# Mutating an antibody against a bacterial ArsR-type helix-turn-helix protein

How can an antibody grip a surface rich in arginine, lysine and histidine? This site on a bacterial HTH arsR-type domain-containing protein spanned helices, loops and strands, mixing flexible charged side chains with rings and nonpolar patches. A binder had to accommodate both charge and shape.

Target sequence: MEQIEKISEIYKVFSDPTRLKIIHLLLGRRHLCVNGITKHLDISQSAVSQHLRILRQADLVHANKHYNFVHYSINRERLAEFNELVTNVLGENFLKN

Starting antibody Fv: VH: EVKLVESGGGLVQPGGSRKLSCAASGFTFSKYDMAWVRQAPGKGPEWVAFIEKEGLEEYYADTVTGRFTISRENAKNTLYLEMSSLRSEDTAMYYCARIYYTVYDGEFLDYWGQGTSVTVSS VL: DVVMTQTPLSLPVSLGDQASISCRSSQSISKNNGFIDLHWYLQKPGQSPKLLIYKVSDRASGVPDRFSGSGSGTDFTLKISRVEAEDLGVYFCSQRGFYTETFGGGTKLEIK

Predicted complex (target, then binder):
């Protein structure tokens, strides 16, 4: 029951296509700042910042300050934890064949 | 085979301008961050500029900020360095370099071109 | 800024000798993820630098096991167990910052 609720909360974060695009963008990179993400996604900087807040609150990204820049990177440990939760709830046989 | 070939160097007067090019082949150029690194005669290398693989971010060494511009054309597999307000201390061999990154191996310059020489006459 | 200091500046050797090159950083270079992005490059005469060792001790592809890197904190070492003619040239250490890279001044490995 607790695992199902944990999965549901992460899926709510993933349900937004913009947040999935941000995750996908960051998975191929060490980090990006808000301006770099905004340039790729062609949406407002404020919308990107709101999505990054949601991702950070879900512990899916890290925010690291370096001089005057905040750089965002994927929390790979959190993604691995999520993958294990999905496997535990849905079962290996469901995901395989 | 990974290949990086720089061009556009030469002799230039102080205050002058120069545009360097780096032709990339043997790998998917658009999947790699790139750098310019320079080396004055008898000295160690000095990082000059960085560009993210889709051109989303660019960073510069303090010694060149405001005078140099890094850019890339992924459709042409080409990296550029526009240099202006050149000074004698900019005299060096200029290399383009590929930045390798994985979460497991870290980040480093895994391939360097042969370089193109820029000489700023005193 | 991080300063990388290499010693010696010149290292004359005979073929078959062991060689040891030191690199010191002006401050600790550990990253948030625990990595130390400390790398070694070899520049042979008339050539550009080529990656030799990355992440303190990991050999790049095709690098013989006679090359070994070690160190921690601010002190790092490259060792060559038996110098061969193809090992001659200038060795540079570097550290990779957030988006920057800082190189040492070099150590020339040459025949006595």
């Amino acid at each position: 029951m607790e695992q199902i609720e944990k999965i549901s909360e992460i899926y709510k974060v993933f349900s937004d296509p913009t947040r999935l695009k941000i995750i996908h963008l960051l998975l191929g990179r060490r980090h990006l700042c808000v301006n770099g993400i905004t340039k790729h996604l062609d949406i407002s900087q404020s919308a990107v910042s709101q999505h990054l807040r949601i991702l950070r609150q879900a512990d899916l990204v890290h925010a690291n300050k370096h001089y005057n820049f905040v750089h965002y990177s994927i929390n790979r440990e959190r993604l691995a934890e999520f993958n294990e939760l999905v496997t535990n709830v849905l079962g290996e046989n469901f995901l395989k064949n | 085979e990974v290949k990086l070939v720089e061009s556009g160097g030469g002799l230039v007067q102080p205050g002058g301008s120069r545009k360097l090019s780096c032709a990339a082949s043997g790998f998917t150029f658009s999947k790699y961050d790139m750098a310019w690194v320079r080396q004055a005669p008898g000295k160690g290398p000095e990082w000059v500029a960085f560009i993210e693989k889709e051109g989303l971010e660019e960073y510069y060494a303090d010694t060149v900020t405001g005078r140099f511009t890094i850019s890339r054309e992924n459709a042409k597999n080409t990296l550029y360095l526009e240099m202006s307000s050149l000074r004698s201390e900019d005299t060096a061999m200029y290399y383009c370099a590929r930045i390798y990154y994985t979460v497991y191996d870290g980040e480093f310059l895994d391939y360097w071109g042969q370089g193109t020489s820029v000489t700023v006459s005193s | 800024d991080v300063v990388m200091t290499q010693t010696p500046l010149s290292l004359p050797v005979s073929l078959g000798d062991q060689a040891s090159i030191s690199c010191r950083s002006s401050q600790s270079i550990s990253k948030n993820n625990g990595f130390i992005d400390l790398h070694w490059y070899l520049q042979k005469p008339g050539q550009s630098p080529k990656l030799l060792i990355y992440k303190v001790s990991d050999r790049a592809s095709g690098v013989p096991d006679r090359f070994s890197g070690s160190g921690s904190g601010t002190d790092f070492t490259l060792k060559i167990s038996r110098v061969e003619a193809e090992d001659l040239g200038v060795y540079f250490c570097s550290q990779r910052g957030f988006y920057t890279e800082t190189f040492g001044g070099g150590t020339k490995l040459e025949i006595k």

All structures and binding effects here were computed, and none was tested experimentally. HC and LC mark the antibody's heavy and light chains, each numbered sequentially; residues without these labels belong to the target. Each trial was built on the running best and compared with it.

## Trial 1: HC G55→D + HC E58→I

In CDR-H2, HC G55 made a backbone hydrogen bond to K39, which HC E58 only grazed. Computed binding stayed about level, and the starting design was kept. HC D55 preserved the bond and added a salt bridge to K39, while HC I58 made no stable contact. Gaining one acid near the lysine while losing another may have evened out.

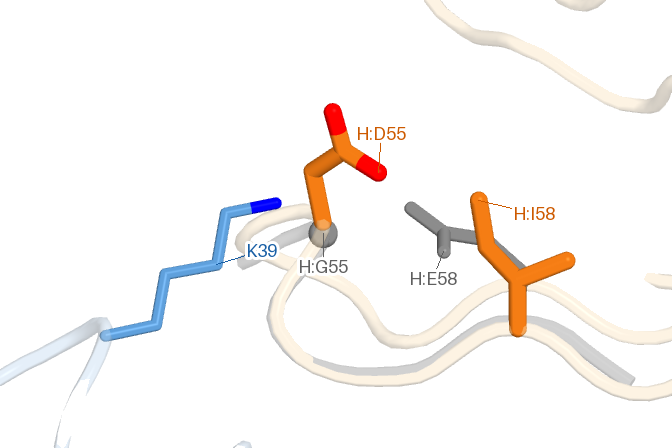
HC G55→D + HC E58→I beside K39, with old side chains gray, new ones orange and target residues blue. These views use one predicted model apiece and draw its polar contacts as dashes; the text goes by what most predictions agree on, which may be fewer bonds.

## Trial 2: HC T102→S + HC E107→S

In CDR-H3, HC T102 had no lasting target contact, whereas HC E107 lay against R30 and formed a salt bridge with it. Predicted affinity hardly moved, so neither mutation was retained. HC S102 remained out of contact, and HC S107 just brushed R30. The bridge may have been dispensable because LC D37 also paired with that arginine.

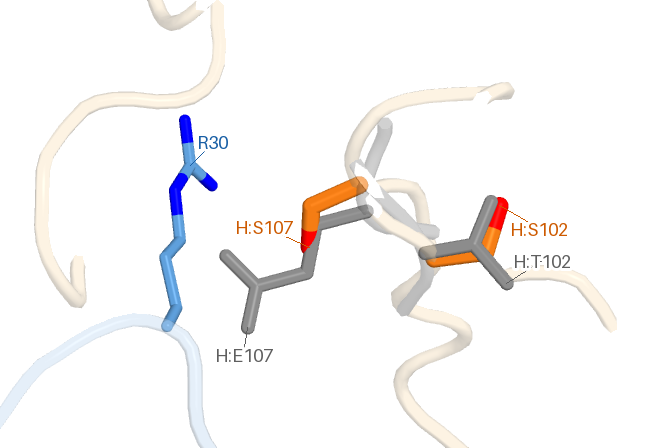
HC T102→S + HC E107→S, shown with R30.

## Trial 3: LC G97→Q

LC G97, in CDR-L3, did not engage the target. This mutation was predicted to boost binding and entered the running best. LC Q97 made a backbone hydrogen bond to H66, LC Y99 settled against H66 and F69, and LC T100 also hydrogen-bonded to H66. Replacing flexible glycine probably steadied the loop against the target's strands.

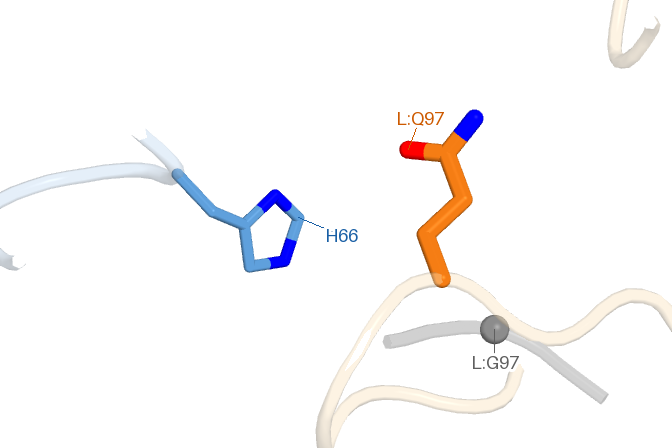
LC G97→Q next to H66.

## Trial 4: HC Y101→R + LC T100→S

HC Y101 rested on R30, while LC T100 hydrogen-bonded to H66 and leaned on Y67. Computed binding went down sharply, and the pair was discarded. The complex could not be modelled reliably, leaving the new contacts unknown. An arginine facing R29 and R30 could have been repelled, though the serine's share was not isolated.

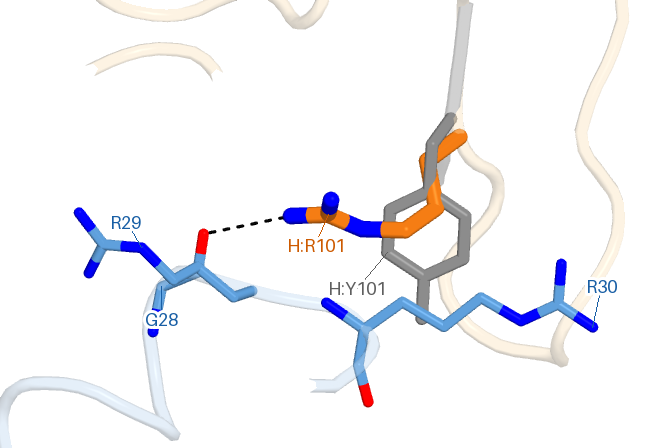
HC Y101→R with G28, R29 and R30.

## Trial 5: HC E54→Q + HC L56→I

HC E54 formed a salt bridge with R29, and HC L56 nestled among L32, G36, K39 and H40. Predicted affinity decreased steeply, leaving the running best in place. No dependable binding arrangement emerged. Glutamine removed a complementary charge and isoleucine moved a branch nearer the backbone; either might have disturbed the fit.

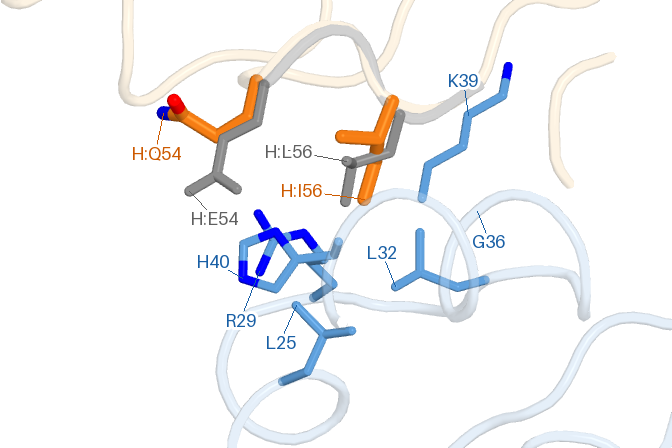
HC E54→Q + HC L56→I with R29, L32, G36, K39 and H40.

## Trial 6: HC E57→V + LC F98→H

HC E57 lay along L32, C33 and G36, hydrogen-bonding to the C33 backbone. LC F98 sat against H31, N64, H66 and H71. Together the mutations were predicted to diminish binding greatly and were dropped. The antibody's placement became uncertain. Valine's side chain could not hydrogen-bond, and the smaller, more polar histidine may have filled the phenylalanine's place poorly.

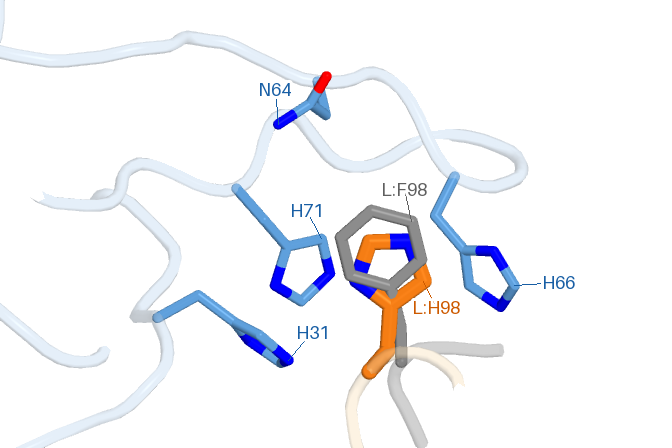
LC F98→H among H31, N64, H66 and H71.

## Trial 7: HC L56→S + LC T100→H

HC L56 covered the patch from L32 to H40, and LC T100 touched H66 and Y67. Computed binding went down, so the running best stood. HC S56 retained packing only on G36 and made a backbone hydrogen bond to K39, while HC G55 lost its own. LC H100 kept Y67 but lost the H66 bond. Reduced coverage of the helix plausibly contributed.

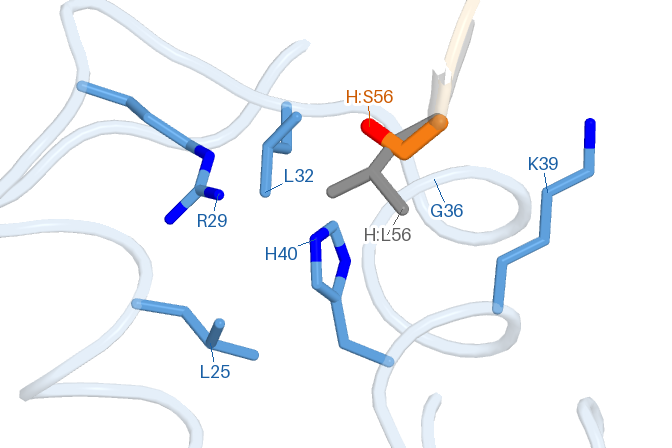
HC L56→S with L32, G36, K39 and H40.

## Trial 8: HC E58→D + LC Y99→W

In the running best, HC E58 made a salt bridge with K39, and LC Y99 contacted H66, F69 and H71. Predicted affinity decreased, and both mutations were set aside. The shorter HC D58 no longer reached K39, while LC W99 kept the tyrosine's partners and added Y67. The lost bridge or an awkward fit of the larger ring could have been responsible.

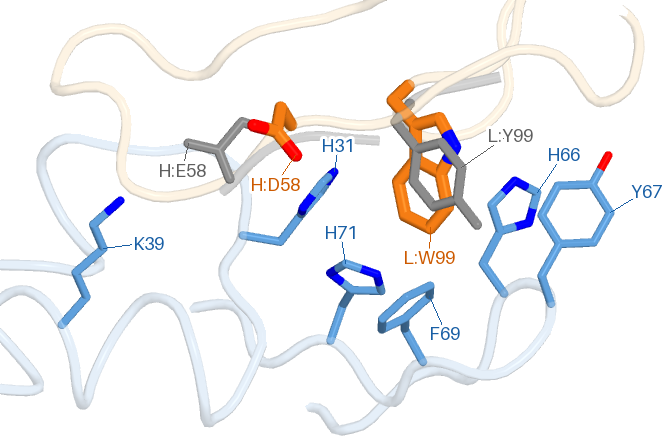
HC E58→D + LC Y99→W with K39, H66, Y67, F69 and H71.

## Trial 9: HC V103→Y + HC L109→M

Within CDR-H3, HC V103 touched R76, and HC L109 had no persistent target partner. Computed binding went up, making this the running best. HC Y103 stayed on R76 and HC M109 remained out of contact, while HC Y101 gained packing on R29 and LC Q97 on H66. An aromatic face suits arginine's flat charged group, but the methionine may also have helped indirectly.

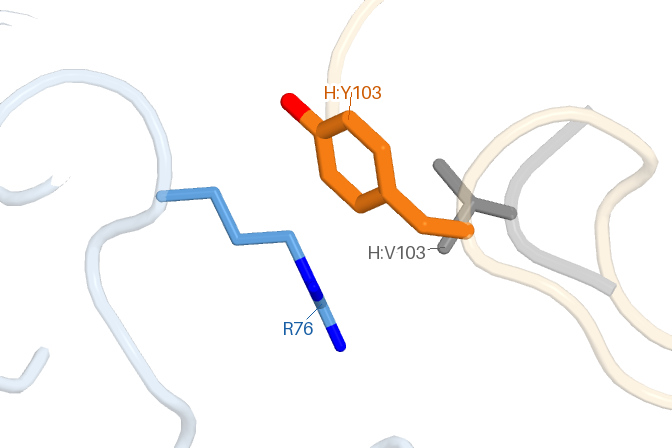
HC V103→Y beside R76.

## Trial 10: HC E57→M + LC D37→Y

HC E57 held the C33 backbone and lay against L32 and G36; LC D37, in CDR-L1, paired with R30. A large decrease in predicted affinity followed, and the variant was abandoned. HC M57 still touched L32 and C33 but lacked the hydrogen bond, and LC Y37 lost the target altogether. Removing two acidic anchors from a basic site probably outweighed a new hydrogen bond between HC Y59 and H71.

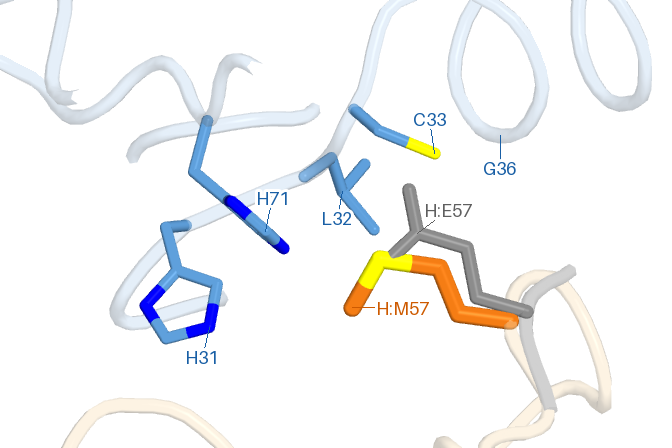
HC E57→M with H31, L32, C33, G36 and H71.

## Trial 11: HC L56→G + HC Y59→F

HC L56 rested on G36, K39 and H40, and HC Y59 on F69. The pair was predicted to diminish binding severely and was not kept. HC F59 preserved its contact, but HC G56 only skimmed the helix; LC Q97 and LC T100 also let go of H66. The missing leucine side chain was the likelier cause, although it was not removed alone.

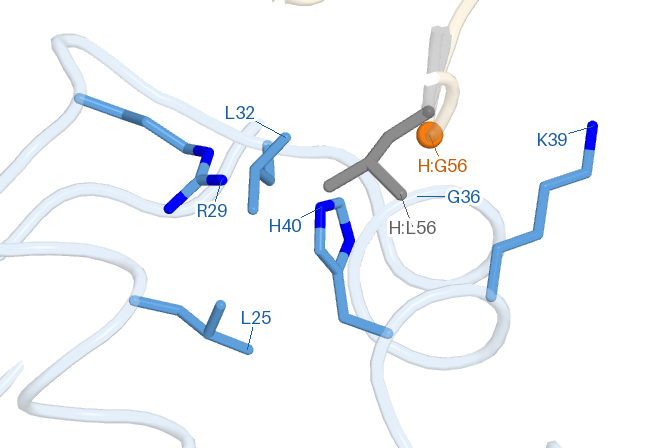
HC L56→G with L32, G36, K39 and H40.

## Trial 12: HC Y104→E

HC Y104, in CDR-H3, made no steady contact with the target. Computed binding was essentially unchanged, and tyrosine stayed. HC E104 found no partner either, suggesting that extra negative charge offered little at this position.

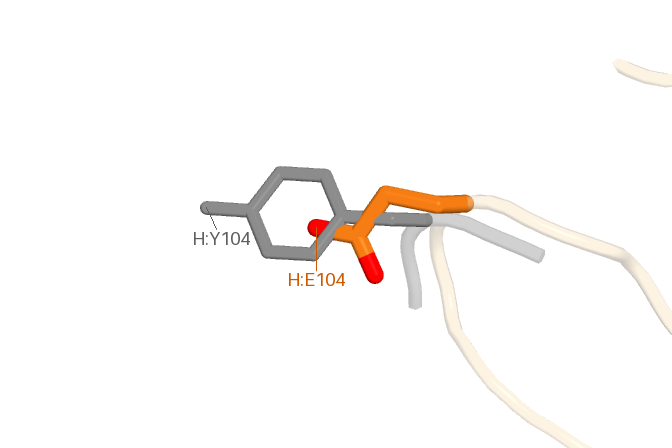
HC Y104→E, with no target residue near enough to draw.

## Trial 13: HC L56→N + HC E57→W

These neighbours covered G36, with HC L56 also touching K39 and H40, and HC E57 touching L32 and bonding to C33. Predicted affinity decreased drastically, so the pair was rejected. No trustworthy model of the complex resulted. Polar asparagine may have matched the leucine's patch poorly, while bulky tryptophan could not supply the glutamate's hydrogen-bond acceptor.

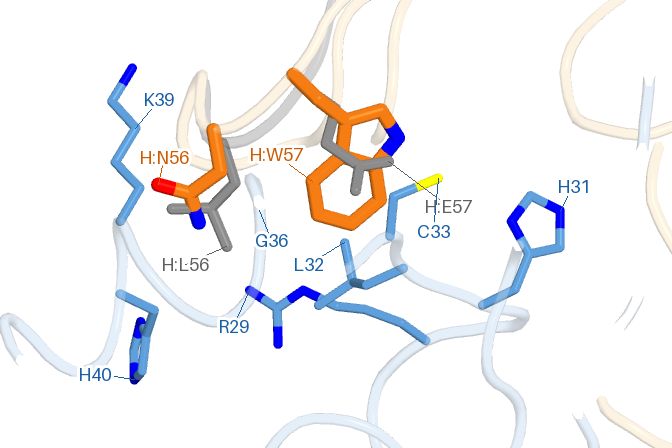
HC L56→N + HC E57→W overlaid on the running best's pose, with L32, C33, G36, K39 and H40.

## Trial 14: HC Y103→F + LC T100→S

HC Y103 lay against R76, and LC T100 hydrogen-bonded to H66. Computed binding went down, and the running best was retained. HC F103 still met R76, but LC S100 lost contact and LC Q97 lost its backbone bond to H66. Either the missing tyrosine hydroxyl or a loosened CDR-L3 might have accounted for the decline.

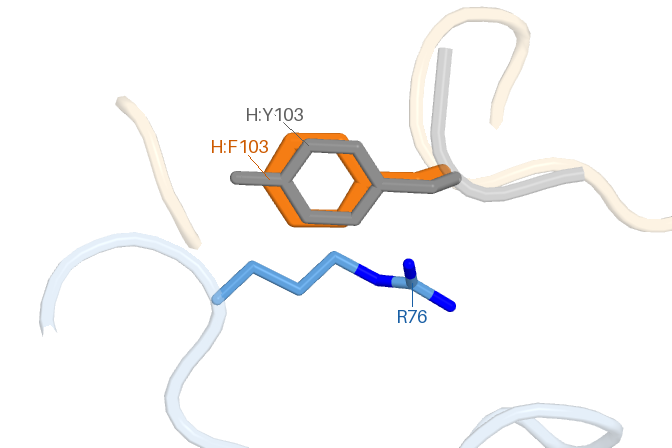
HC Y103→F beside R76.

## Trial 15: LC I29→V + LC G34→E

Neither LC I29 nor LC G34, both in CDR-L1, had a stable target contact. Predicted affinity increased, and both mutations joined the running best. The new residues also stayed out of contact, and LC Q97 and LC T100 lost their hydrogen bonds to H66. The contacts did not explain the gain; altered loop shape or longer-range attraction remained possibilities.

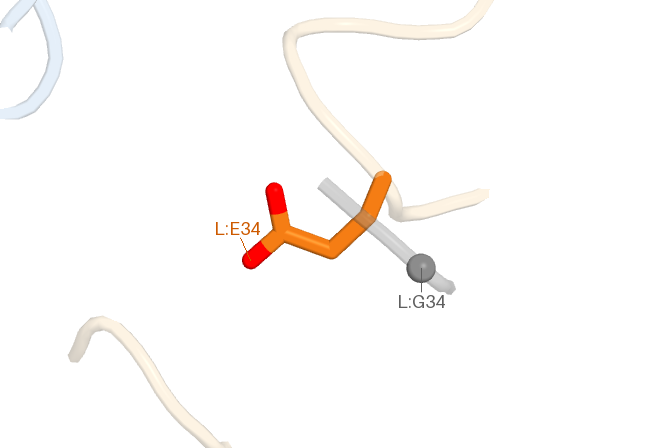
LC G34→E, with no target residue close enough to show.

## Trial 16: HC T102→S + LC T100→D

HC T102 had no target partner, and LC T100 now only grazed H66. Computed binding held roughly steady, so neither mutation was adopted. HC S102 remained out of contact, while LC D100 restored a hydrogen bond to H66. That bond apparently added little, perhaps because water competed for the same groups.

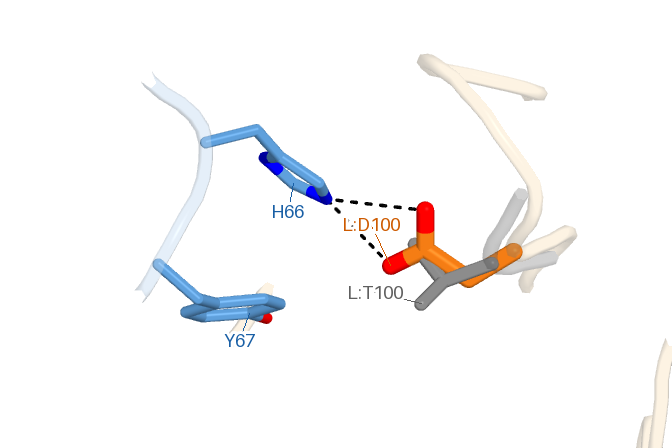
LC T100→D with H66 and Y67.

## The final design and what this target wants

The best design came from trial 15 and carried HC V103→Y + HC L109→M + LC I29→V + LC G34→E + LC G97→Q. Its predicted affinity was far above that of the start, with moderate confidence in the modelled interface.

Final sequence: VH: EVKLVESGGGLVQPGGSRKLSCAASGFTFSKYDMAWVRQAPGKGPEWVAFIEKEGLEEYYADTVTGRFTISRENAKNTLYLEMSSLRSEDTAMYYCARIYYTYYDGEFMDYWGQGTSVTVSS VL: DVVMTQTPLSLPVSLGDQASISCRSSQSVSKNNEFIDLHWYLQKPGQSPKLLIYKVSDRASGVPDRFSGSGSGTDFTLKISRVEAEDLGVYFCSQRQFYTETFGGGTKLEIK

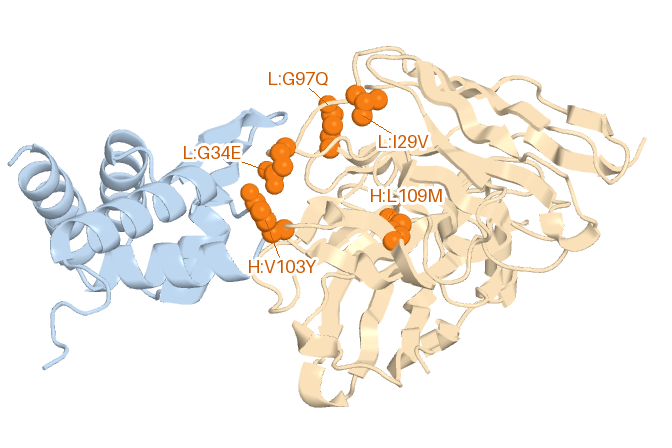
The final complex, with the target pale blue, the antibody pale orange and mutated side chains as orange spheres.

The predictions favored acids facing the basic loop: HC E52 and HC E54 at R29, and LC D37 at R30, where HC E107 appeared more dispensable. They favored leucine at HC 56 against the G36–H40 helix and glutamate at HC 57 accepting a hydrogen bond from the C33 backbone. Every variant altering either position lowered computed binding, though each carried two mutations.

Aromatic rings carried much of the remaining modelled interface: HC Y101 on R29 and R30, HC Y103 on R76, HC Y59 on F69, and LC F98 and LC Y99 against H66 and H71. Glutamine in place of glycine at LC 97 was the only gain traced to a single mutation. The predictions argued against placing positive charge by the arginines, shrinking or reshaping HC L56, removing the acid at HC 57, or assuming that one more salt bridge or hydrogen bond would help.